# Shaping an antibody against an HPr protein

The target is an HPr family phosphocarrier protein from an uncultured Blautia species. Its site spans a face of β-strands, the adjoining loops and a short stretch of helix. The binder is an antibody Fv, numbered sequentially along each chain. Every structure and binding outcome here comes from computer prediction, with nothing measured in an experiment.

The target sequence: MISKHIKFNSVEEITEFVNMMSRQGYNADLSRGSFIVDAKSILGVIALGLGQIIRMDIYLDKQATAYDVEQTFTKYYA

The starting antibody: VH: QVQLQQPGAELVKPGASVKMSCKASGYTFTDYWITWVKQRPGQGLEWIGDIYPETGDTNYNEKFKSKATLTVDTSSSTAYMQLRSLTSEDSAVYYCARKGEPGTLSGHAYAYWGQGTSVTVSS VL: DIVLTQSPVSLAVSLGQRATISCRASESLLISGHDELYWYQQKPGQAPKLLIYRASNLESGIPARFSGSGSRTDFTLTIHPVEADDVATYYCQQNMLMSVTFGGGTKLEIK

Modelled complex:
Amino acid sequence: MISKHIKFNSVEEITEFVNMMSRQGYNADLSRGSFIVDAKSILGVIALGLGQIIRMDIYLDKQATAYDVEQTFTKYYA
Amino acid sequence: QVQLQQPGAELVKPGASVKMSCKASGYTFTDYWITWVKQRPGQGLEWIGDIYPETGDTNYNEKFKSKATLTVDTSSSTAYMQLRSLTSEDSAVYYCARKGEPGTLSGHAYAYWGQGTSVTVSS
Amino acid sequence: DIVLTQSPVSLAVSLGQRATISCRASESLLISGHDELYWYQQKPGQAPKLLIYRASNLESGIPARFSGSGSRTDFTLTIHPVEADDVATYYCQQNMLMSVTFGGGTKLEIK
């Protein structure tokens, strides 16, 4: 399991992120404080808000490595 | 060992304010949200809000937005909640809590709790 | 807000028997392949204590006589066998959809 802080500066970035996450075989949660949403849910991710520090928790499957996941999502790292 | 220390009791008058503390130890204070929860006598639990000490970012339950203010003092590893315009409805035990470790299956559970501060509002 | 409805409000169970506590959510709690439902025990004068995370996972240090089951909207906390130390109020909790809510609680007594 990988846990990283991320941030979105526009709805376009959220859309890109959700599309990319939705192509992955693994699942992930995004959270801000007490609130948790599915990282593959566009409406959920939008609800967390722009410009906020968000925690991304990724549940690796057998086909993904931490290195590959970090390369895929590093542009969103806060 | 993660610990959250709260004062045991506060006796206050209607209309006044009270500021209560939650002193954290055993972990890096600035890396974790602190959550506040209300429990009226003989009743259930109600989420008030949370604060991220690193940034001061907050989330509030809409019901408490005009009642509670959450702050931190990072130099003393202490979170604070101020309740204003106290009425008898504010008489309760107030807990601070912290979630489990990020990136674990229990990371969204409230794993660590203070012992609670009992606030009594009386004239 | 997601409403969590617990039943019964209270129950009395003989030592060594099974206690069953229900929590029903107004919306599905299934997210990313797991249910975001949590169970806590609270004894008089004490803070809540985490028992079960993500519907069915036992927290470290909690006796194996506690178990959780269910999915989506219907969840159960089971205590078997019930011991005297289990006298407490039990709460379910969720933190989805920009809200944090608790069930109303279930008080367990020994008869």

Each candidate is built from, and compared with, the best design so far, called the reference. Its swaps carry forward only if it becomes the new reference.

## The target's Arg32 to Ile36 stretch and its surroundings

What does heavy-chain p.Asp31Ser + p.Asn59Glu do? The candidate is predicted to bind much more weakly, and its placement on the target is uncertain. In the reference, heavy-chain Asn59 in CDR-H2 hydrogen-bonds to target Arg32 and rests against target Phe35, while Asp31 in CDR-H1 has no lasting contact. Glutamate might suit the arginine yet sit poorly beside the aromatic ring, though neither swap can be blamed individually.

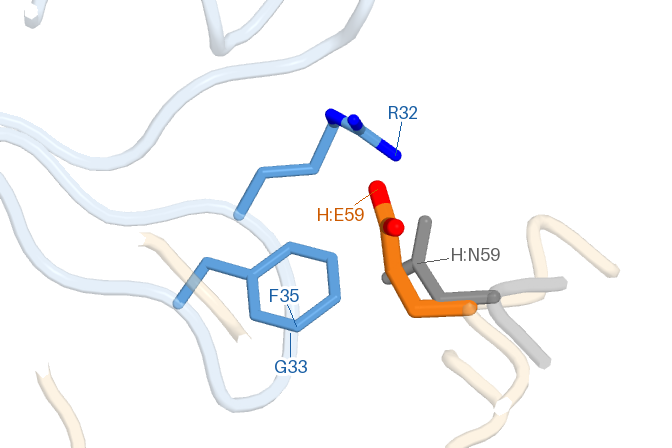
Heavy-chain p.Asn59Glu overlaid on the reference pose, with the old side chain gray, the new one orange, and target Arg32, Gly33 and Phe35 blue. The close-ups each come from a single predicted structure, whose polar contacts are dashed; only those that persist from model to model count as bonds in the text.

How about heavy-chain p.Asn59Phe + p.Gly103Glu? Predicted binding is essentially unchanged. Phenylalanine gives up the hydrogen bond but lies against target Arg32, Gly33 and Phe35, while the glutamate in CDR-H3 meets target Ser3, which glycine only brushed. Added packing may offset the lost polar contact.

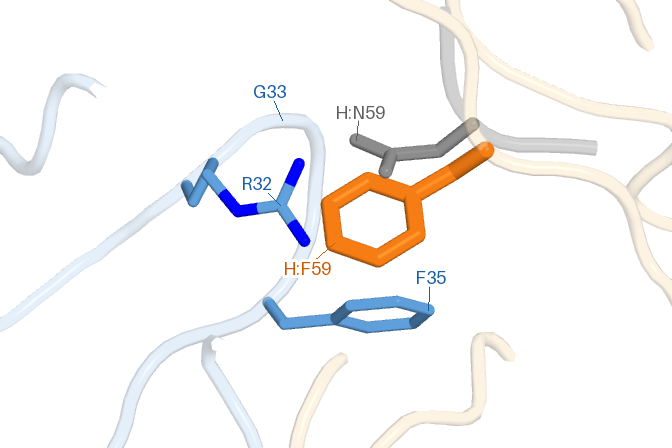
Heavy-chain p.Asn59Phe beside target Arg32, Gly33 and Phe35.

What follows from light-chain p.His34Ser + p.Met98Val? This candidate is predicted to bind about as tightly as the reference. Serine in CDR-L1 loses the histidine's contact with target Tyr59, and valine in CDR-L3 keeps target Phe35 but no longer reaches Ala47. Contacts gained elsewhere, including heavy-chain Leu105 against target Tyr59, may compensate.

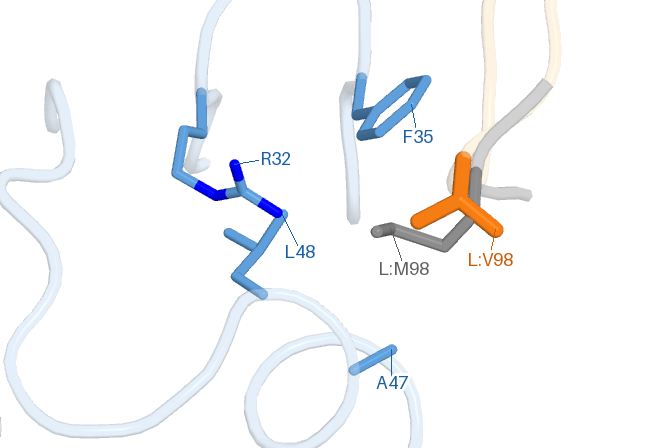
Light-chain p.Met98Val with target Arg32, Phe35, Ala47 and Leu48.

How does heavy-chain p.Asp50Tyr fare? It is predicted to bind far more weakly, with no reliable docking position. Asp50 in CDR-H2 hydrogen-bonds to both the backbone and side chain of target Ser34. A compact carboxylate is well suited to accepting such bonds, and a tyrosine ring probably cannot reproduce that geometry.

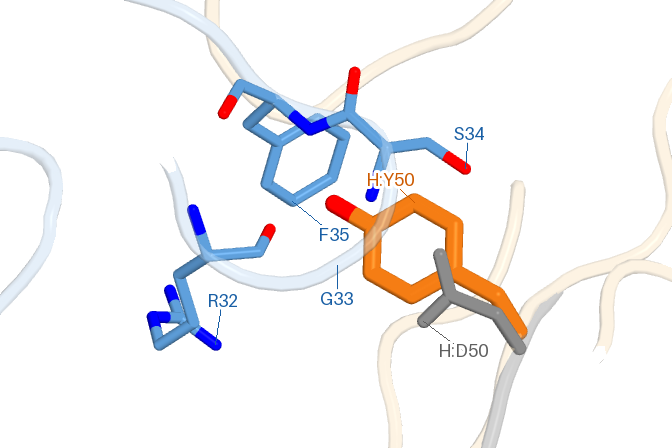
Heavy-chain p.Asp50Tyr overlaid on the reference pose, near target Arg32, Gly33, Ser34 and Phe35.

And heavy-chain p.Asp50Asn + p.Tyr52Asn? Much weaker binding is predicted, again without a trustworthy pose. Asparagine matches aspartate in size but replaces an acceptor oxygen with a donor group, which may disrupt the bonds to target Ser34. Tyr52, also in CDR-H2, has no stable target contact, but its replacement could contribute too.

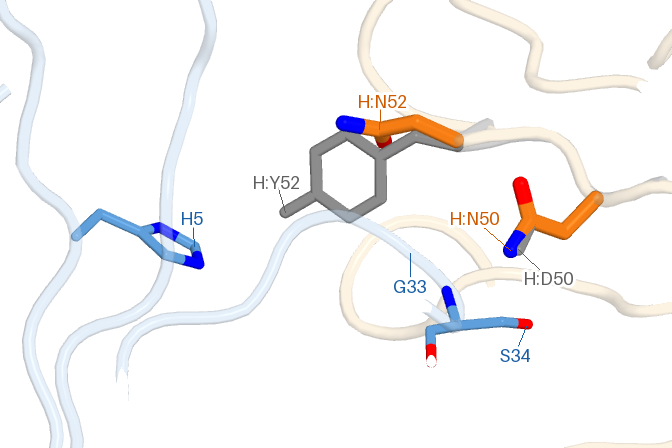
Heavy-chain p.Asp50Asn + p.Tyr52Asn overlaid on the reference pose, with target His5, Gly33 and Ser34.

What happens with light-chain p.Asn95Tyr? The candidate is predicted to bind much more weakly, and how it would sit is unclear. Asn95 in CDR-L3 lies against target Ile36, and their backbones share a hydrogen bond. Any ordinary backbone could offer that bond, but a bulky side chain may prevent the close approach it needs.

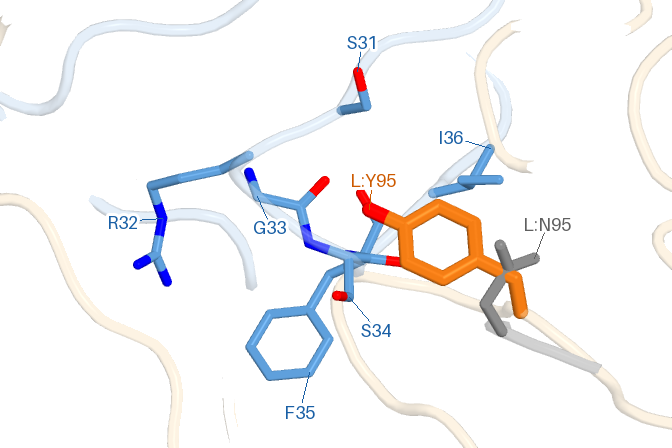
Light-chain p.Asn95Tyr overlaid on the reference pose, alongside target Ser31 through Ile36.

## The strand face and the helix edge

What comes of heavy-chain p.His108Tyr? Predicted binding stays about level. In CDR-H3, histidine touches target Ile36, whereas the longer tyrosine also reaches target Asp29, Arg55 and Asp57, hydrogen-bonding to Asp57. Burying charged surface residues carries a cost, which may explain why the wider contact earns nothing.

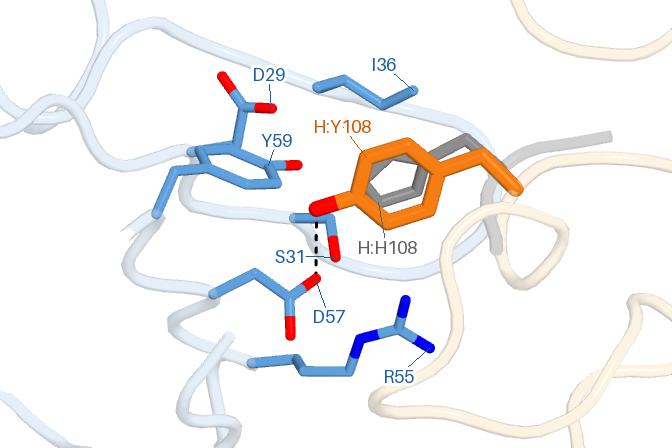
Heavy-chain p.His108Tyr among target Asp29, Ser31, Ile36, Arg55, Asp57 and Tyr59.

What about heavy-chain p.Thr104Phe with light-chain p.Met98Trp? The pair is predicted to bind far more weakly, leaving the pose in doubt. Thr104 in CDR-H3 only grazes target Met1, while light-chain Met98 nestles against target Phe35 and Ala47. Tryptophan may be too large where methionine and valine fit, but the phenylalanine could also be responsible.

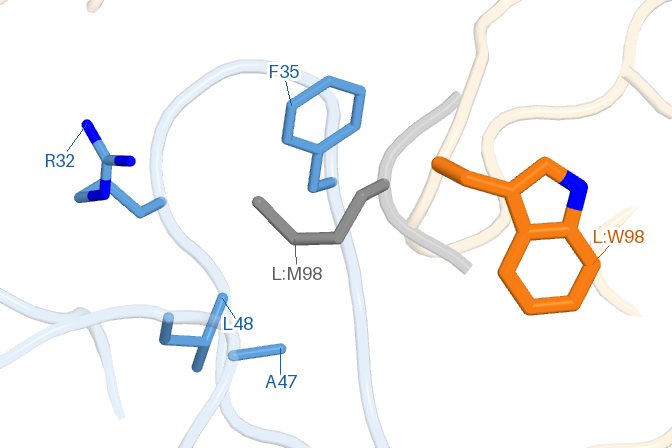
Light-chain p.Met98Trp with target Arg32, Phe35, Ala47 and Leu48.

Where does light-chain p.Arg54Val lead? It leads to much weaker predicted binding and no dependable placement. Arg54 in CDR-L2 forms a salt bridge with target Asp29, and both hydrogen-bonds to and leans on target Tyr59. Valine has neither the reach nor the polar groups for this, which probably accounts for the loss.

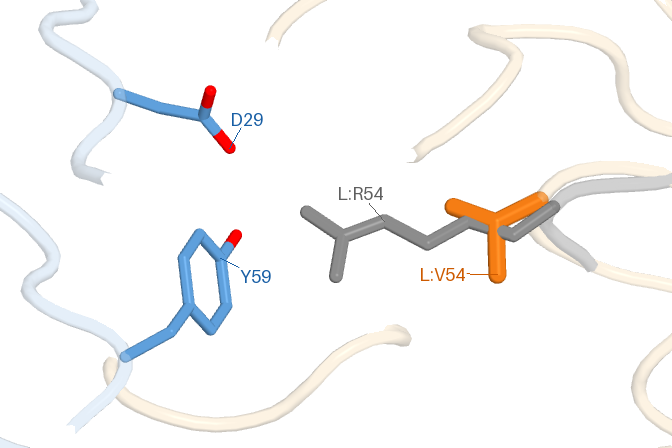
Light-chain p.Arg54Val overlaid on the reference pose, near target Asp29 and Tyr59.

How does light-chain p.His34Asn + p.Glu36Gln compare? It is predicted to bind more tightly and becomes the reference. Glu36 in CDR-L1 had placed a negative charge near target Asp29, whereas the neutral glutamine lightly touches target Ile36. Asn34 loses the contact with target Tyr59, and heavy-chain Asn59 gains a bond to the backbone of target Arg32. Relief of charge repulsion is the likely benefit, although the swaps are not tested separately.

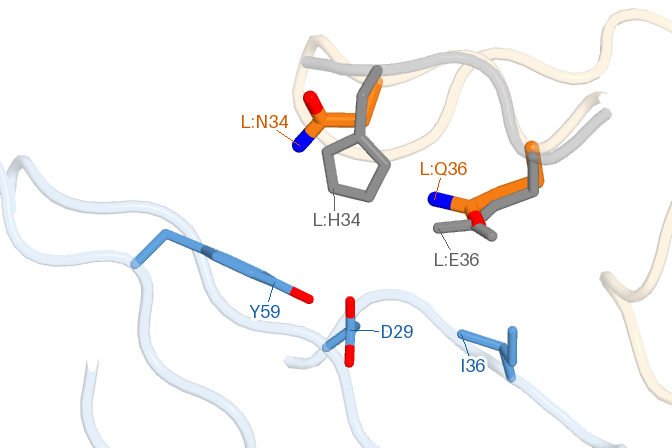
Light-chain p.His34Asn + p.Glu36Gln with target Asp29, Ile36 and Tyr59.

## The rim of the site

What is the effect of heavy-chain p.Gly103Ser? The candidate is predicted to bind more weakly. Glycine skims target Met1, Ser3 and Asp57, and serine skims just Met1 and Ser3. Elsewhere, heavy-chain Asn59 loses its bond to the target Arg32 backbone, while light-chain Asn95 gains one to target Ile36. The local contacts offer no clear explanation, particularly since glutamate was tolerated here in an earlier pair.

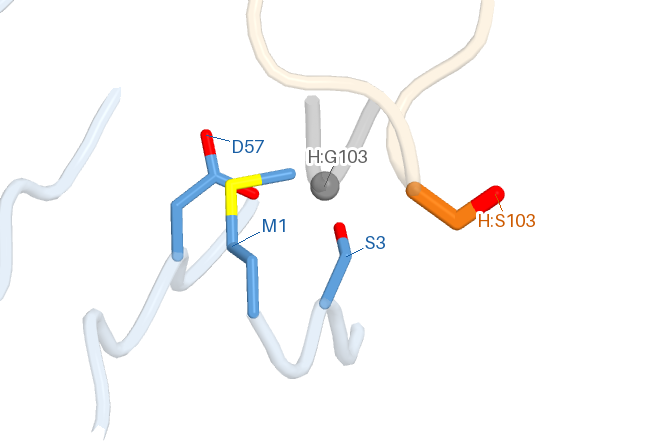
Heavy-chain p.Gly103Ser near target Met1, Ser3 and Asp57.

How does heavy-chain p.Asp57Glu with light-chain p.Arg54Phe turn out? Weaker binding is predicted. The longer glutamate in CDR-H2 forms a salt bridge with target Arg32, which aspartate hardly reached. However, phenylalanine loses the arginine's hydrogen bond and close contact with target Tyr59, and heavy-chain Asn59 loses its bond to the target backbone. Given the valine result, removing light-chain Arg54 plausibly outweighs the new bridge.

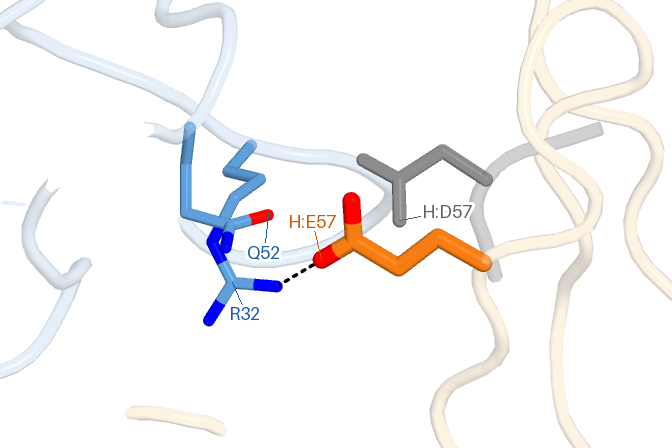
Heavy-chain p.Asp57Glu with target Arg32 and Gln52.

What does light-chain p.Ser99Tyr bring? This candidate is predicted to bind more weakly than the reference. Serine and tyrosine at this CDR-L3 position both make only glancing contact with target Phe35, so the ring adds no real packing. The contacts leave the decline unexplained.

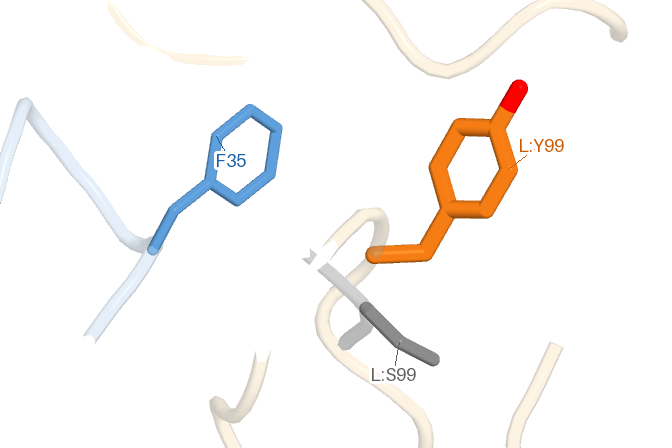
Light-chain p.Ser99Tyr near target Phe35.

## Around target Ser34 and along the light chain

What happens with heavy-chain p.Thr35His? It is predicted to bind more weakly. Threonine in CDR-H1 scarcely meets target Ser34, while histidine presses against it and forms a hydrogen bond. Meanwhile, heavy-chain Asp50 loses contact with target Gly33, and heavy-chain Asn59 loses its bond to the target Arg32 backbone. The larger side chain may win its own contact by nudging the loop away from other partners.

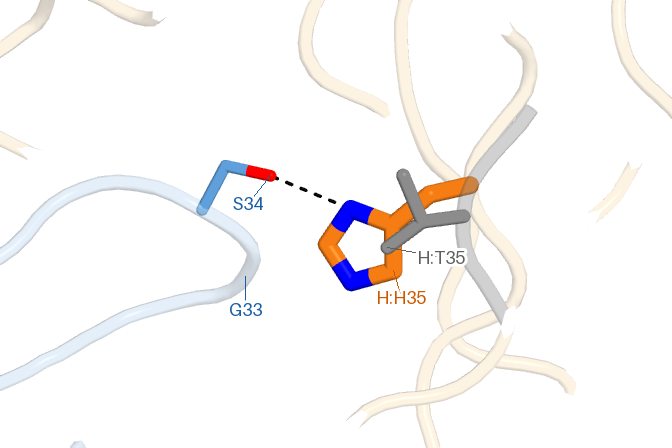
Heavy-chain p.Thr35His beside target Gly33 and Ser34.

And heavy-chain p.Lys99Met? The candidate is predicted to bind much more tightly and takes over as the reference. Lysine in CDR-H3 hydrogen-bonded to the backbone of target Gly33, whereas methionine settles against Gly33 and Ser34. It probably fills similar space without the cost of stripping water from a charged group. Nearby, heavy-chain His108 shifts its hydrogen bond from target Asp29 to Ser31, heavy-chain Trp47 loses its bond to target Ser34, and light-chain Ile31 gains contact with target Val37.

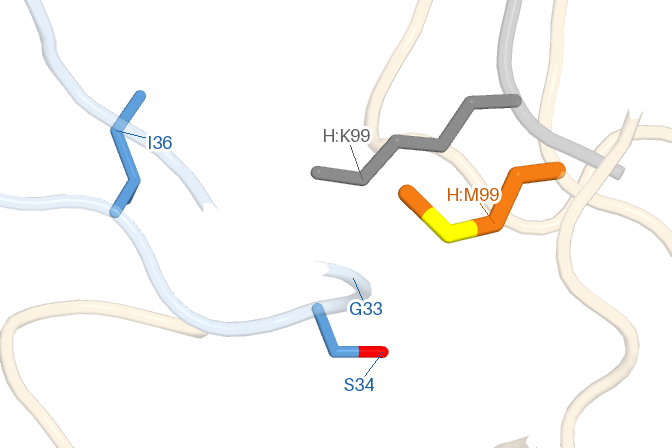
Heavy-chain p.Lys99Met with target Gly33, Ser34 and Ile36.

What results from light-chain p.Asn34His + p.Met96Leu? Tighter binding is predicted, making this the reference. The restored histidine rests against target Tyr59, which asparagine hardly touched. Leucine in CDR-L3 fits against target Ile36 more closely than methionine did, and neighbouring light-chain Asn95 regains its backbone bond to that residue. Both swaps add plausible packing, so the credit cannot be divided.

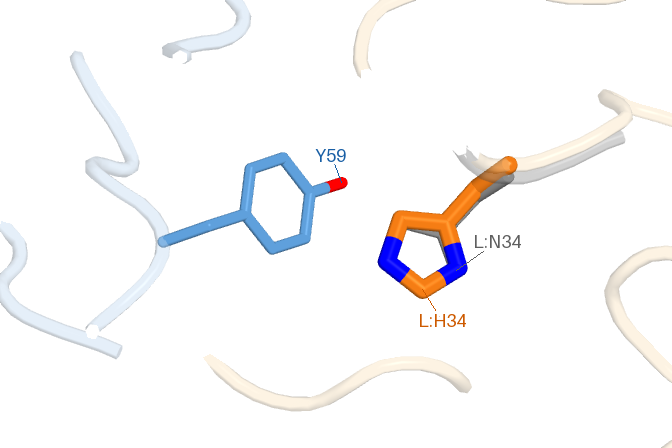
Light-chain p.Asn34His beside target Tyr59.

How does light-chain p.Asn95Ile fare? It is predicted to bind far more weakly. Isoleucine contacts target Ser34 and Ile36, but the hydrogen bonds to their backbones disappear, and light-chain Gln36 loses its contact with target Ile36. Together with the tyrosine result, this suggests that the position needs a small polar side chain that lets the backbones meet.

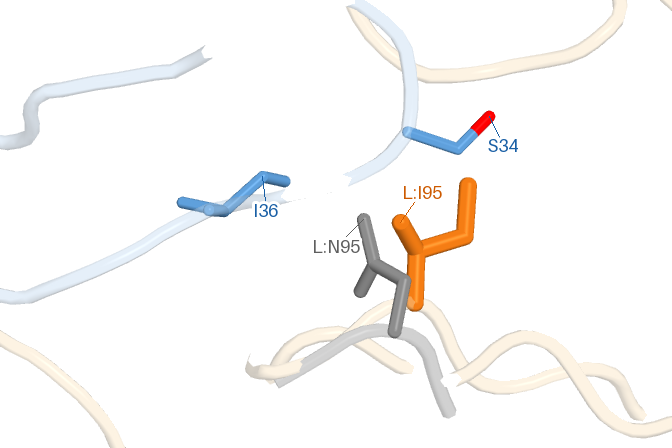
Light-chain p.Asn95Ile with target Ser34 and Ile36.

## What this target wants from a binder

The best design carries heavy-chain p.Lys99Met and light-chain p.Glu36Gln + p.Met96Leu, with light-chain His34 back as it began. It is predicted to bind much more tightly than the starting antibody, and its interface is modelled with confidence.

Its sequence: VH: QVQLQQPGAELVKPGASVKMSCKASGYTFTDYWITWVKQRPGQGLEWIGDIYPETGDTNYNEKFKSKATLTVDTSSSTAYMQLRSLTSEDSAVYYCARMGEPGTLSGHAYAYWGQGTSVTVSS VL: DIVLTQSPVSLAVSLGQRATISCRASESLLISGHDQLYWYQQKPGQAPKLLIYRASNLESGIPARFSGSGSRTDFTLTIHPVEADDVATYYCQQNLLMSVTFGGGTKLEIK

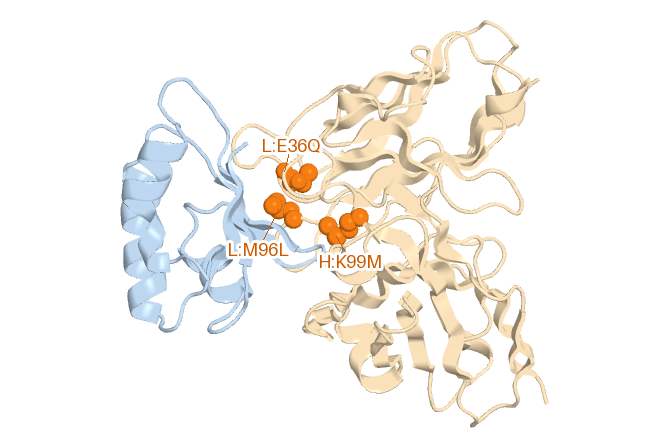
The final complex, with the target pale blue, the binder pale orange and the side chains that differ from the start as orange spheres.

The predictions favor a close grip on target Arg32 through Ile36. Heavy-chain Asp50 and light-chain Asn95 supply compact polar partners for Ser34 and the nearby backbone, supported by heavy-chain Tyr110. Around them, the preference is for uncharged packing: heavy-chain Trp33 and Met99 at target Gly33, light-chain Leu96 at target Ile36, and a medium-sized nonpolar residue at light-chain 98 against target Phe35.

By target Asp29 and Tyr59, the predictions favor the long, positive light-chain Arg54 and, probably, a neutral residue at light-chain 36. Heavy-chain 59 and 108 can accept aromatic replacements, though without a predicted gain.

They disfavor replacing heavy-chain Asp50, light-chain Asn95 or light-chain Arg54, keeping lysine at heavy-chain 99, and adding bulk at heavy-chain 35 or light-chain 99. An acid facing target Asp29 also looks best avoided. A new hydrogen bond or salt bridge is no guarantee of tighter predicted binding, especially when established contacts are lost along the way.